Client: The target is a nitroreductase from Lactobacillus, possibly just one domain of it, and the binder is a 77-residue minibinder.

Target sequence: MSDPVLKRVSVRKFSHEAVSEADIEKLIKAFHASPAAMGKFENMQAVVVQKPKYLDEVENAIHGHGHNAPVLFVIATKKDDPMGERNASVAAQNVMIEAASLDLGSTYTISSMELNKNPEVMSHIGIDHGFEASVIIAIGHPEEELKAETDRSGRYKVTRR

Starting binder: DKLYKEFGYKAIVKEAQEYADENGYELTEEILDEIYLGVRYQVRKADEKGLLTRKEFEKIVRKVAKETFEKYEKEKQ

A model of the two together, with the target as the first chain:
Amino acid sequence: MSDPVLKRVSVRKFSHEAVSEADIEKLIKAFHASPAAMGKFENMQAVVVQKPKYLDEVENAIHGHGHNAPVLFVIATKKDDPMGERNASVAAQNVMIEAASLDLGSTYTISSMELNKNPEVMSHIGIDHGFEASVIIAIGHPEEELKAETDRSGRYKVTRR
Amino acid sequence: DKLYKEFGYKAIVKEAQEYADENGYELTEEILDEIYLGVRYQVRKADEKGLLTRKEFEKIVRKVAKETFEKYEKEKQ
């Protein structure tokens, strides 16, 4: 079994195959498993966008930065939480690693900032008042099968003490 | 975005419904969802090559609709 941390790569080209409901539930479980600063779990929520009508509305709002993915996993946080974006980023990595373990591709986008300019769309997809979209994850079956691992040795400077 | 505004959900539904009516199919939500995903894939491919026009869009929708309806007809058997 490959290590999903090393398997996960940014995928921006998806096949047209839908993501199964069983896989969606696993992605949701991965989201729930993520930590939140100070235990303020009420300050973060997600909307899993799958239906074409809603996918189209969100993609239009974010100028196509969802890459035609069959799933847009929208993570929203309370506007007045200074840790909101950090919490959302931690949760997003959990979801992306889970996606890789399911042989799904994913990519992270901050085009959530464009979504926030569309309050009608935000309300329509079910983001609560007082929340803003912090991260959007495009998820789907990759057009090209994921490699078991991607060699990233030496990418960052690491100092040990 | 022009791609999602001009050649988006509403345009796809309209063209898929016309195809269904012309060929005696019922356009259910399940079939429409599958057509939508297939069309978005092909439309993106055409757009990346600079080949996306209204005529090419309509051709793509009808091709995907044909394939999708034929798939569902086989599954009934």

Where do they meet?

Consultant: The site spans a helical stretch of the target, including Pro52, Asp56 and Glu59, and loops carrying His16, Lys51, Asn68 and Glu143. The binder covers it with Tyr4, Tyr9 and a face of its third helix. All structures and binding effects here are computed from models, not measured.

Client: For the first round, estimate whether Arg44Glu improves, impairs or maintains binding.

Consultant: It likely impairs binding. The binder's Arg44, in helix 3, only grazes target Asn68, and the variant cannot be placed reliably. Reversing the charge may be unfavorable on a site with several acidic residues, but that faint contact explains little.

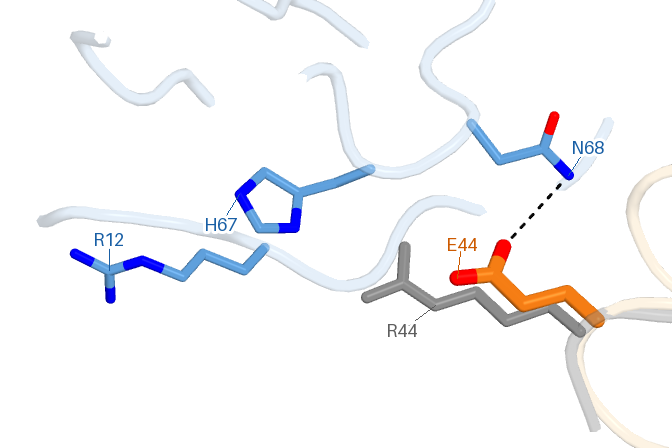
Arg44Glu near target Arg12, His67 and Asn68, with the old side chain gray, the new one orange and target residues blue. Only one of the repeated predictions is pictured each time, with dashes for its possible hydrogen bonds; the description keeps to bonds found in a majority of the models.

Client: Is binding diminished with Tyr4Thr + Gly8Arg + Arg44Thr + Lys45Tyr?

Consultant: Yes, sharply, in the prediction. The binder's Tyr4, in helix 1, lies against target Glu59, Asn60 and Gly64 and hydrogen-bonds to Asn68, while its Lys45 forms a salt bridge with target Glu143. Its Gly8 and Arg44 make only glancing contacts. No dependable arrangement emerges for the variant, and no single mutation can be blamed.

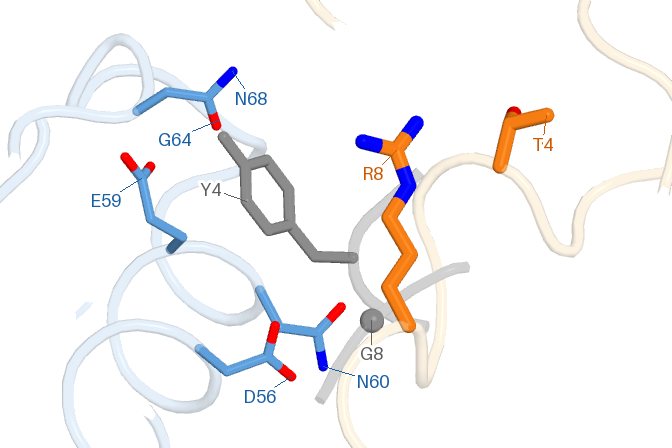
Tyr4Thr and Gly8Arg, overlaid on the earlier pose, near target Asp56, Glu59, Asn60, Gly64 and Asn68.

Client: With Lys45Tyr alone, would the binder hold on more firmly?

Consultant: No, less firmly, according to the model, which leaves its placement uncertain. An uncharged tyrosine cannot form lysine's salt bridge with target Glu143, so the positive charge probably matters.

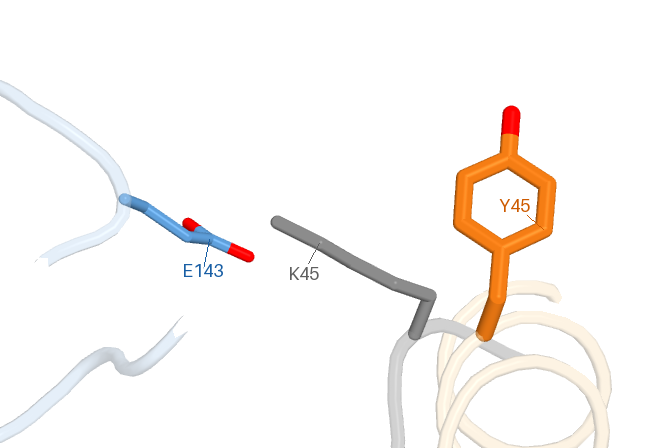
Lys45Tyr beside target Glu143.

Client: Is the Tyr4Ile variant going to bind worse?

Consultant: Yes, it is predicted to, and its position on the target is unclear. Isoleucine lacks both the flat ring that covers target Glu59, Asn60 and Gly64 and a hydroxyl for Asn68. Being hydrophobic is apparently not enough here.

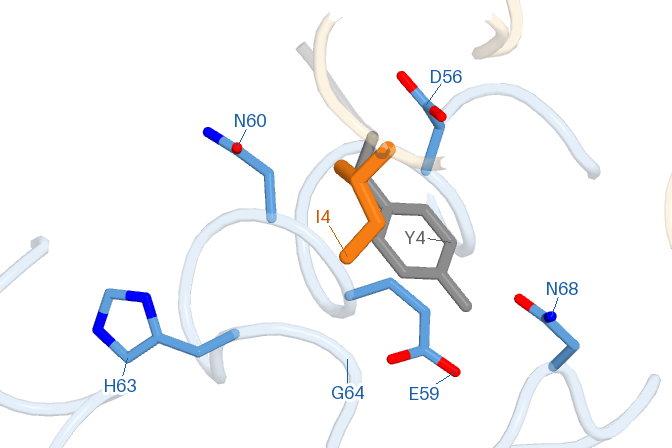
Tyr4Ile near target Glu59, Asn60, Gly64 and Asn68.

Client: What is your estimate for Arg40Leu?

Consultant: It likely impairs binding severely, with no trustworthy pose. The binder's Arg40, in helix 3, only brushes target Asn68, so its contacts do not account for so large a drop. Its length or positive charge may contribute.

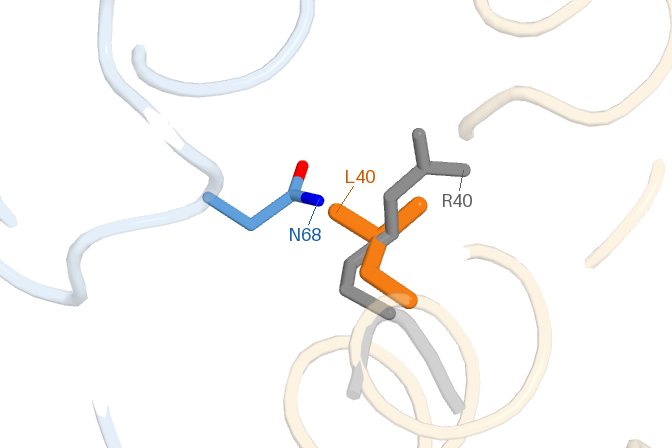
Arg40Leu beside target Asn68.

Client: Does Tyr41Leu diminish binding?

Consultant: Yes, the computed loss is large. The binder's Tyr41 rests on target Ser15, His16 and Glu143 and hydrogen-bonds to that glutamate. The leucine variant has no convincing fit, plausibly because a shorter, nonaromatic side chain cannot span those loops.

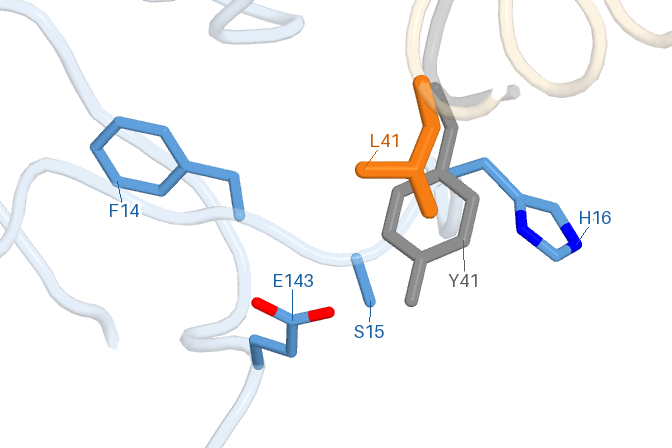
Tyr41Leu, overlaid on the earlier pose, near target Phe14, Ser15, His16 and Glu143.

Client: Would Tyr4Arg + Asp33Glu + Leu37Glu + Tyr41Ile give a firmer hold?

Consultant: No, a far weaker one is expected, and the complex cannot be modelled with confidence. Two contacting tyrosines go at once. The binder's Asp33, which pairs with target Lys51 and touches Pro52, is lengthened, and its Leu37 becomes charged where it meets nonpolar target Ala18 and Pro70. Any of these could contribute.

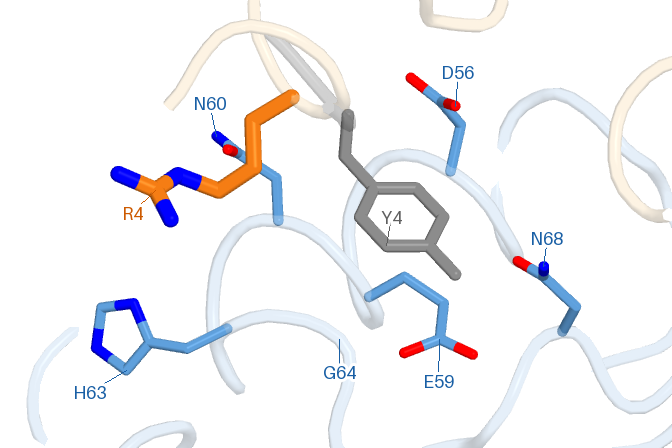
Tyr4Arg, overlaid on the earlier pose, near target Glu59, Asn60, Gly64 and Asn68.

Client: Will Tyr9Arg + Tyr36Asp + Arg40His + Arg44Leu bind worse?

Consultant: Yes, much worse by prediction, without a reliable pose. The binder's Tyr9, in helix 2, covers target Pro52, Lys53 and Asp56, with a backbone hydrogen bond to the last. Its Tyr36 touches target Pro52 and hydrogen-bonds to Asp56, which an aspartate might repel. Both arginines near target Asn68 go too, so the causes are entangled.

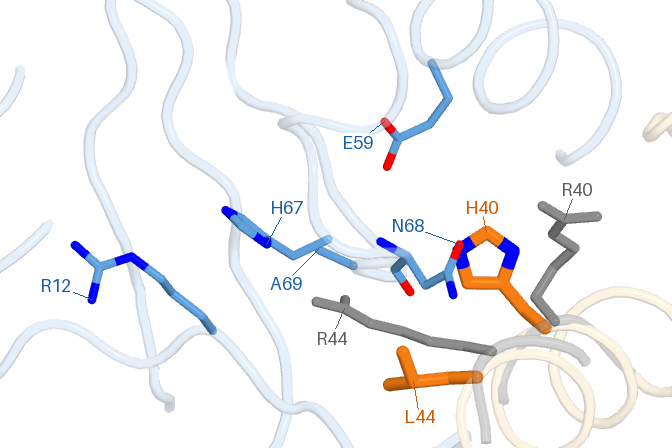
Arg44Leu and Arg40His, overlaid on the earlier pose, near target Glu59, His67 and Asn68.

Client: Estimate whether Leu32Phe improves, impairs or maintains binding.

Consultant: It likely improves binding greatly, and becomes the running best. The binder's Leu32, in helix 3, has no steady contact, whereas phenylalanine reaches target Pro52. The binder's Tyr36 also gains packing against target Leu55. Aromatic rings stack well on proline, so this probably fills out a nonpolar patch.

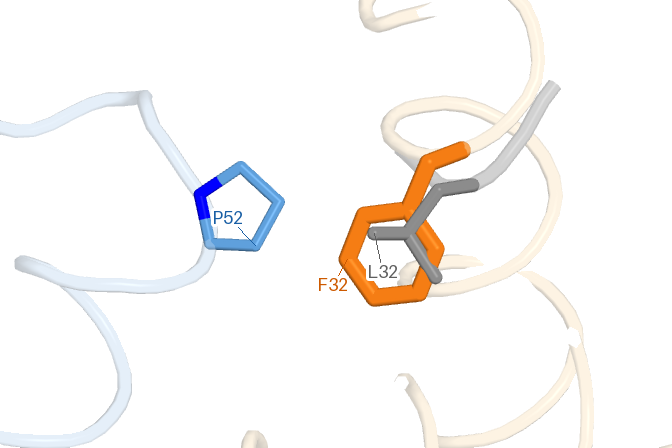
Leu32Phe beside target Pro52.

Client: Building on that, is binding diminished by Lys5Glu + Gly8Ser + Glu29Ser + Arg44Tyr?

Consultant: Yes, the model has it diminished. Binder position 5 loses contact with target Asn60, position 29 trades its salt bridge with target Lys51 for a hydrogen bond, and Tyr4 loses its bond to target Asn68. Position 8 still just skims target Asp56. The binder's Tyr44 and Arg40 now pack against target Asn68, and Arg40 pairs with target Glu59, but these gains apparently fall short.

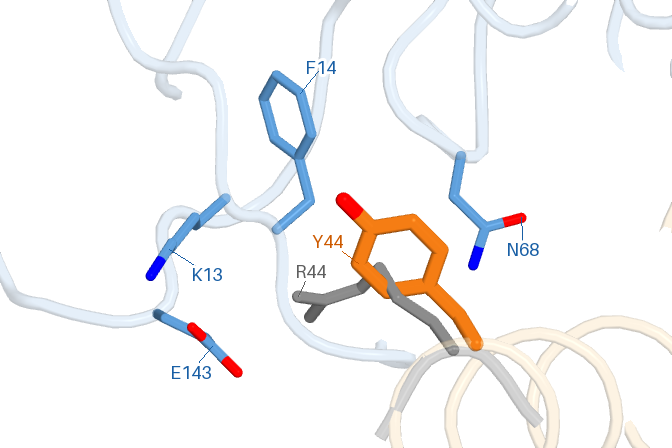
Arg44Tyr near target Lys13, Phe14, Asn68 and Glu143.

Client: With Gln42Tyr, would the binder hold on more firmly?

Consultant: Yes, more firmly, as computed, so it joins Phe32 in the running best. The binder's Gln42, in helix 3, has no lasting contact, and tyrosine just reaches target His16. A ring may suit that histidine, though so light a touch is an incomplete explanation.

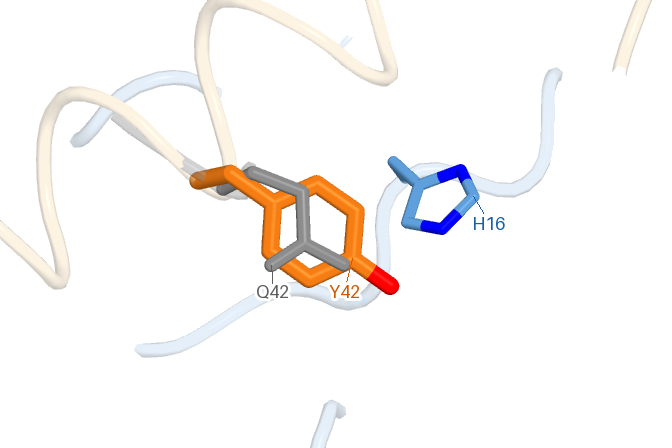
Gln42Tyr beside target His16.

Client: Is the Gly38Leu variant going to bind worse?

Consultant: Yes, that is the prediction. The binder's Gly38, in helix 3, scarcely meets target His16, while leucine packs against it. Added contact is no guarantee of benefit, and a branched, nonpolar side chain may fit this polar loop poorly.

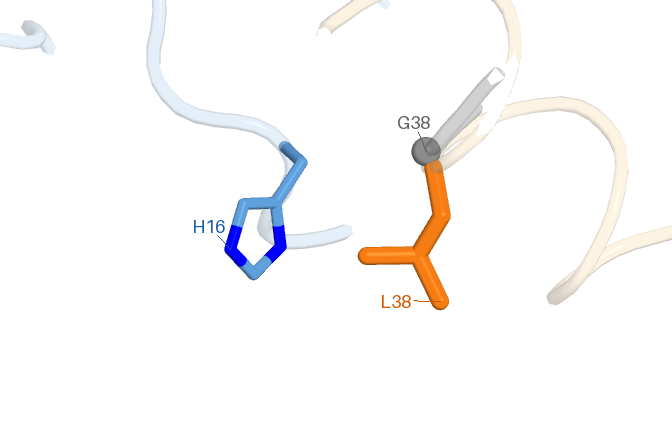
Gly38Leu beside target His16.

Client: How do you estimate Tyr4His + Tyr9Trp + Gly38Asn + Tyr41Ser?

Consultant: It likely impairs binding badly, and the binder's placement becomes doubtful. Three tyrosines that cover the target's helix and loops are replaced, and position 38 gains a side chain near target His16. Losing the ring at binder position 41 is a suspect, given Tyr41Leu, but is not isolated here.

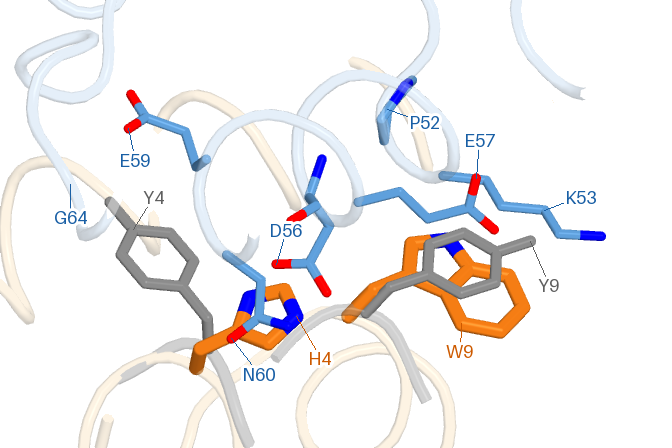
Tyr4His and Tyr9Trp near target Pro52, Lys53, Asp56, Glu59, Asn60 and Gly64.

Client: Is binding diminished by Arg44Leu alone?

Consultant: No, predicted binding is about the same, and the running best stays. The binder's Arg44 by now lies against target His67 and Asn68, and leucine keeps the Asn68 contact. Positive charge seems dispensable here, although glutamate fared worse in the starting design.

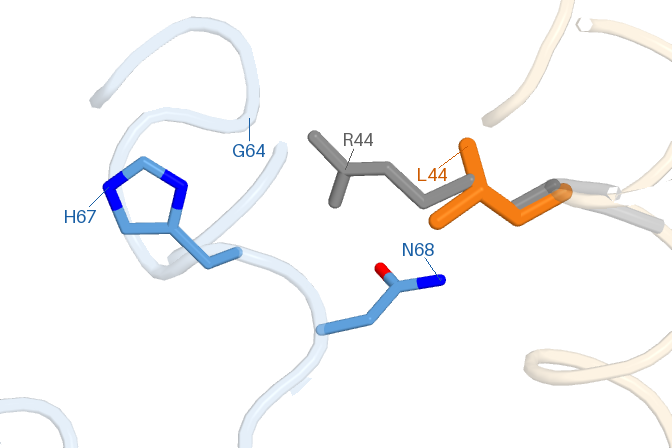
Arg44Leu near target Gly64, His67 and Asn68.

Client: Would Arg40Ser make the hold firmer?

Consultant: No, the modelled hold is far weaker. In the running best, the binder's Arg40 hydrogen-bonds to target Asn68, including through backbone, and serine keeps those bonds. The binder's Tyr36 does lose its bond to target Asp56. As with leucine, I suspect arginine's reach or charge is missed.

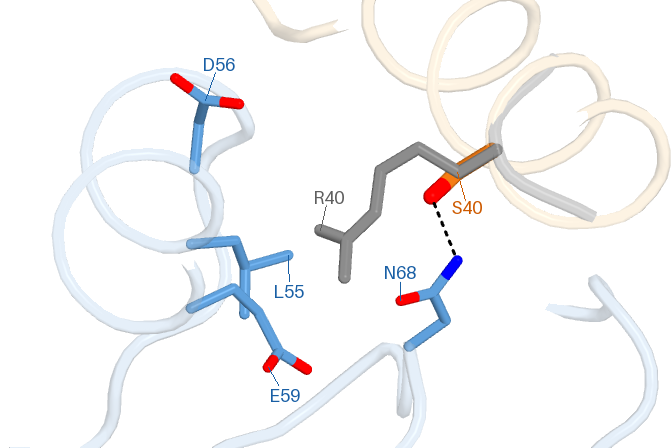
Arg40Ser near target Leu55, Asp56, Glu59 and Asn68.

Client: Will Ile31Ala + Gly38Arg + Val43Ala + Lys55Glu bind worse?

Consultant: No, it is predicted to bind better, and all four mutations enter the running best. The binder's new Arg38 packs against target His16, as its Tyr42 now does. The other three positions have no steady target contact before or after. Hydrogen bonds are lost between binder Tyr36 and target Asp56, and binder Tyr41 and target Glu143, as is the backbone bond between binder Arg40 and target Asn68. Flexible, polar arginine may suit His16 better than leucine does, but it cannot be credited alone.

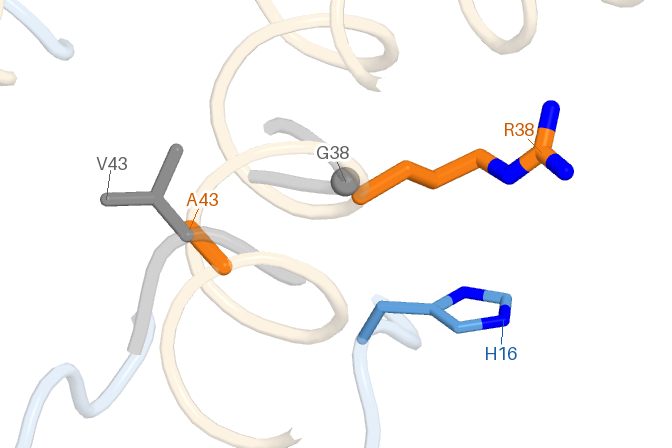
Gly38Arg and Val43Ala, with target His16.

Client: Estimate whether Arg40Glu improves, impairs or maintains binding.

Consultant: It likely impairs binding heavily. Glutamate still touches target Asn68 but loses arginine's hydrogen bond to it, even as the binder's Tyr41 regains its bond to target Glu143 and its Arg44 packs on Asn68. Leucine, serine and glutamate all lack a long, positive side chain, which plausibly complements target Asp56 and Glu59.

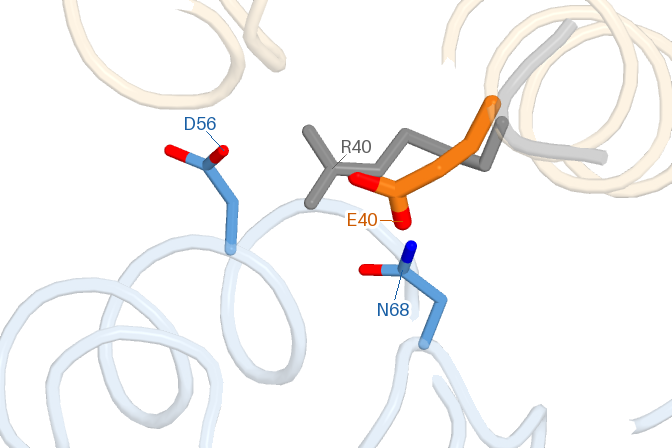
Arg40Glu near target Asp56 and Asn68.

Client: Does Leu3Ile diminish binding?

Consultant: No, it is computed to be about equal, so the running best is kept. Either side chain at this helix 1 position only grazes target Asn68. The three hydrogen bonds lost with the previously accepted mutations return, without clear benefit.

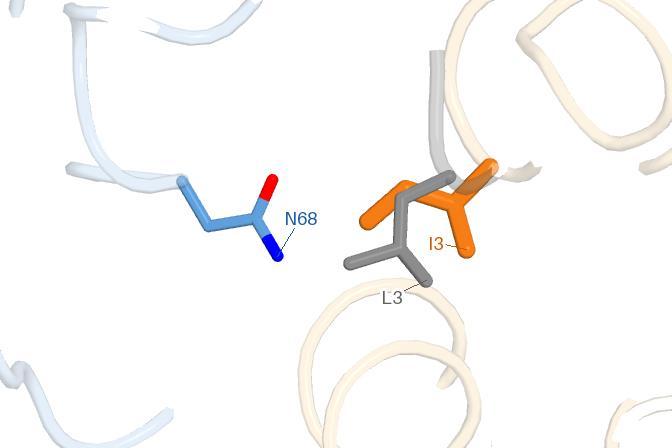
Leu3Ile beside target Asn68.

Client: Which design is best overall?

Consultant: The one carrying Ile31Ala + Leu32Phe + Gly38Arg + Gln42Tyr + Val43Ala + Lys55Glu. It is predicted to bind far better than the start, with a confidently modelled interface.

Its sequence: DKLYKEFGYKAIVKEAQEYADENGYELTEEAFDEIYLRVRYYARKADEKGLLTREEFEKIVRKVAKETFEKYEKEKQ

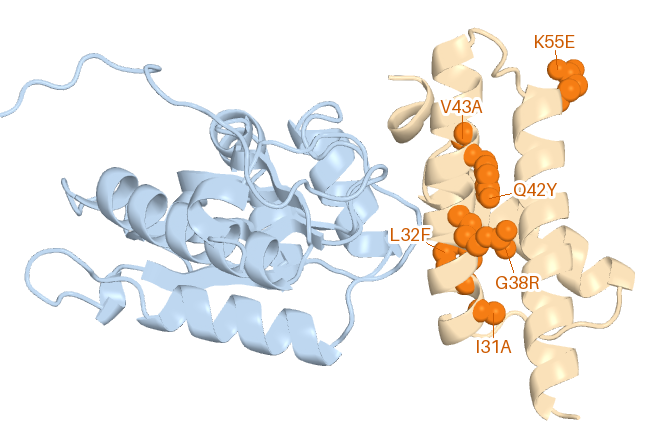
The final complex, with the target pale blue, the binder pale orange and side chains that differ from the start as orange spheres.

Client: What does this target want from a binder?

Consultant: The predictions favor aromatic cover: binder Phe32 on target Pro52, Tyr4 over target Glu59 and Gly64, and Tyr41 across target Phe14 to His16 and Glu143. Near target His16, they favor tyrosine at binder position 42 and accommodate arginine at 38. They also favor binder Arg40 beside target Asn68 and Lys45 opposite target Glu143.

The binder's Tyr9 and Tyr36 around target Pro52, Leu37 on target Ala18 and Pro70, and acidic Glu29 and Asp33 at target Lys51 complete the interface, though none is tested alone. Binder positions 3 and 44 tolerate isoleucine and leucine, respectively. The predictions disfavor aliphatic replacements for the binder's Tyr4 or Tyr41, leucine at 38, glutamate at 44, tyrosine at 45, and especially giving up arginine at 40.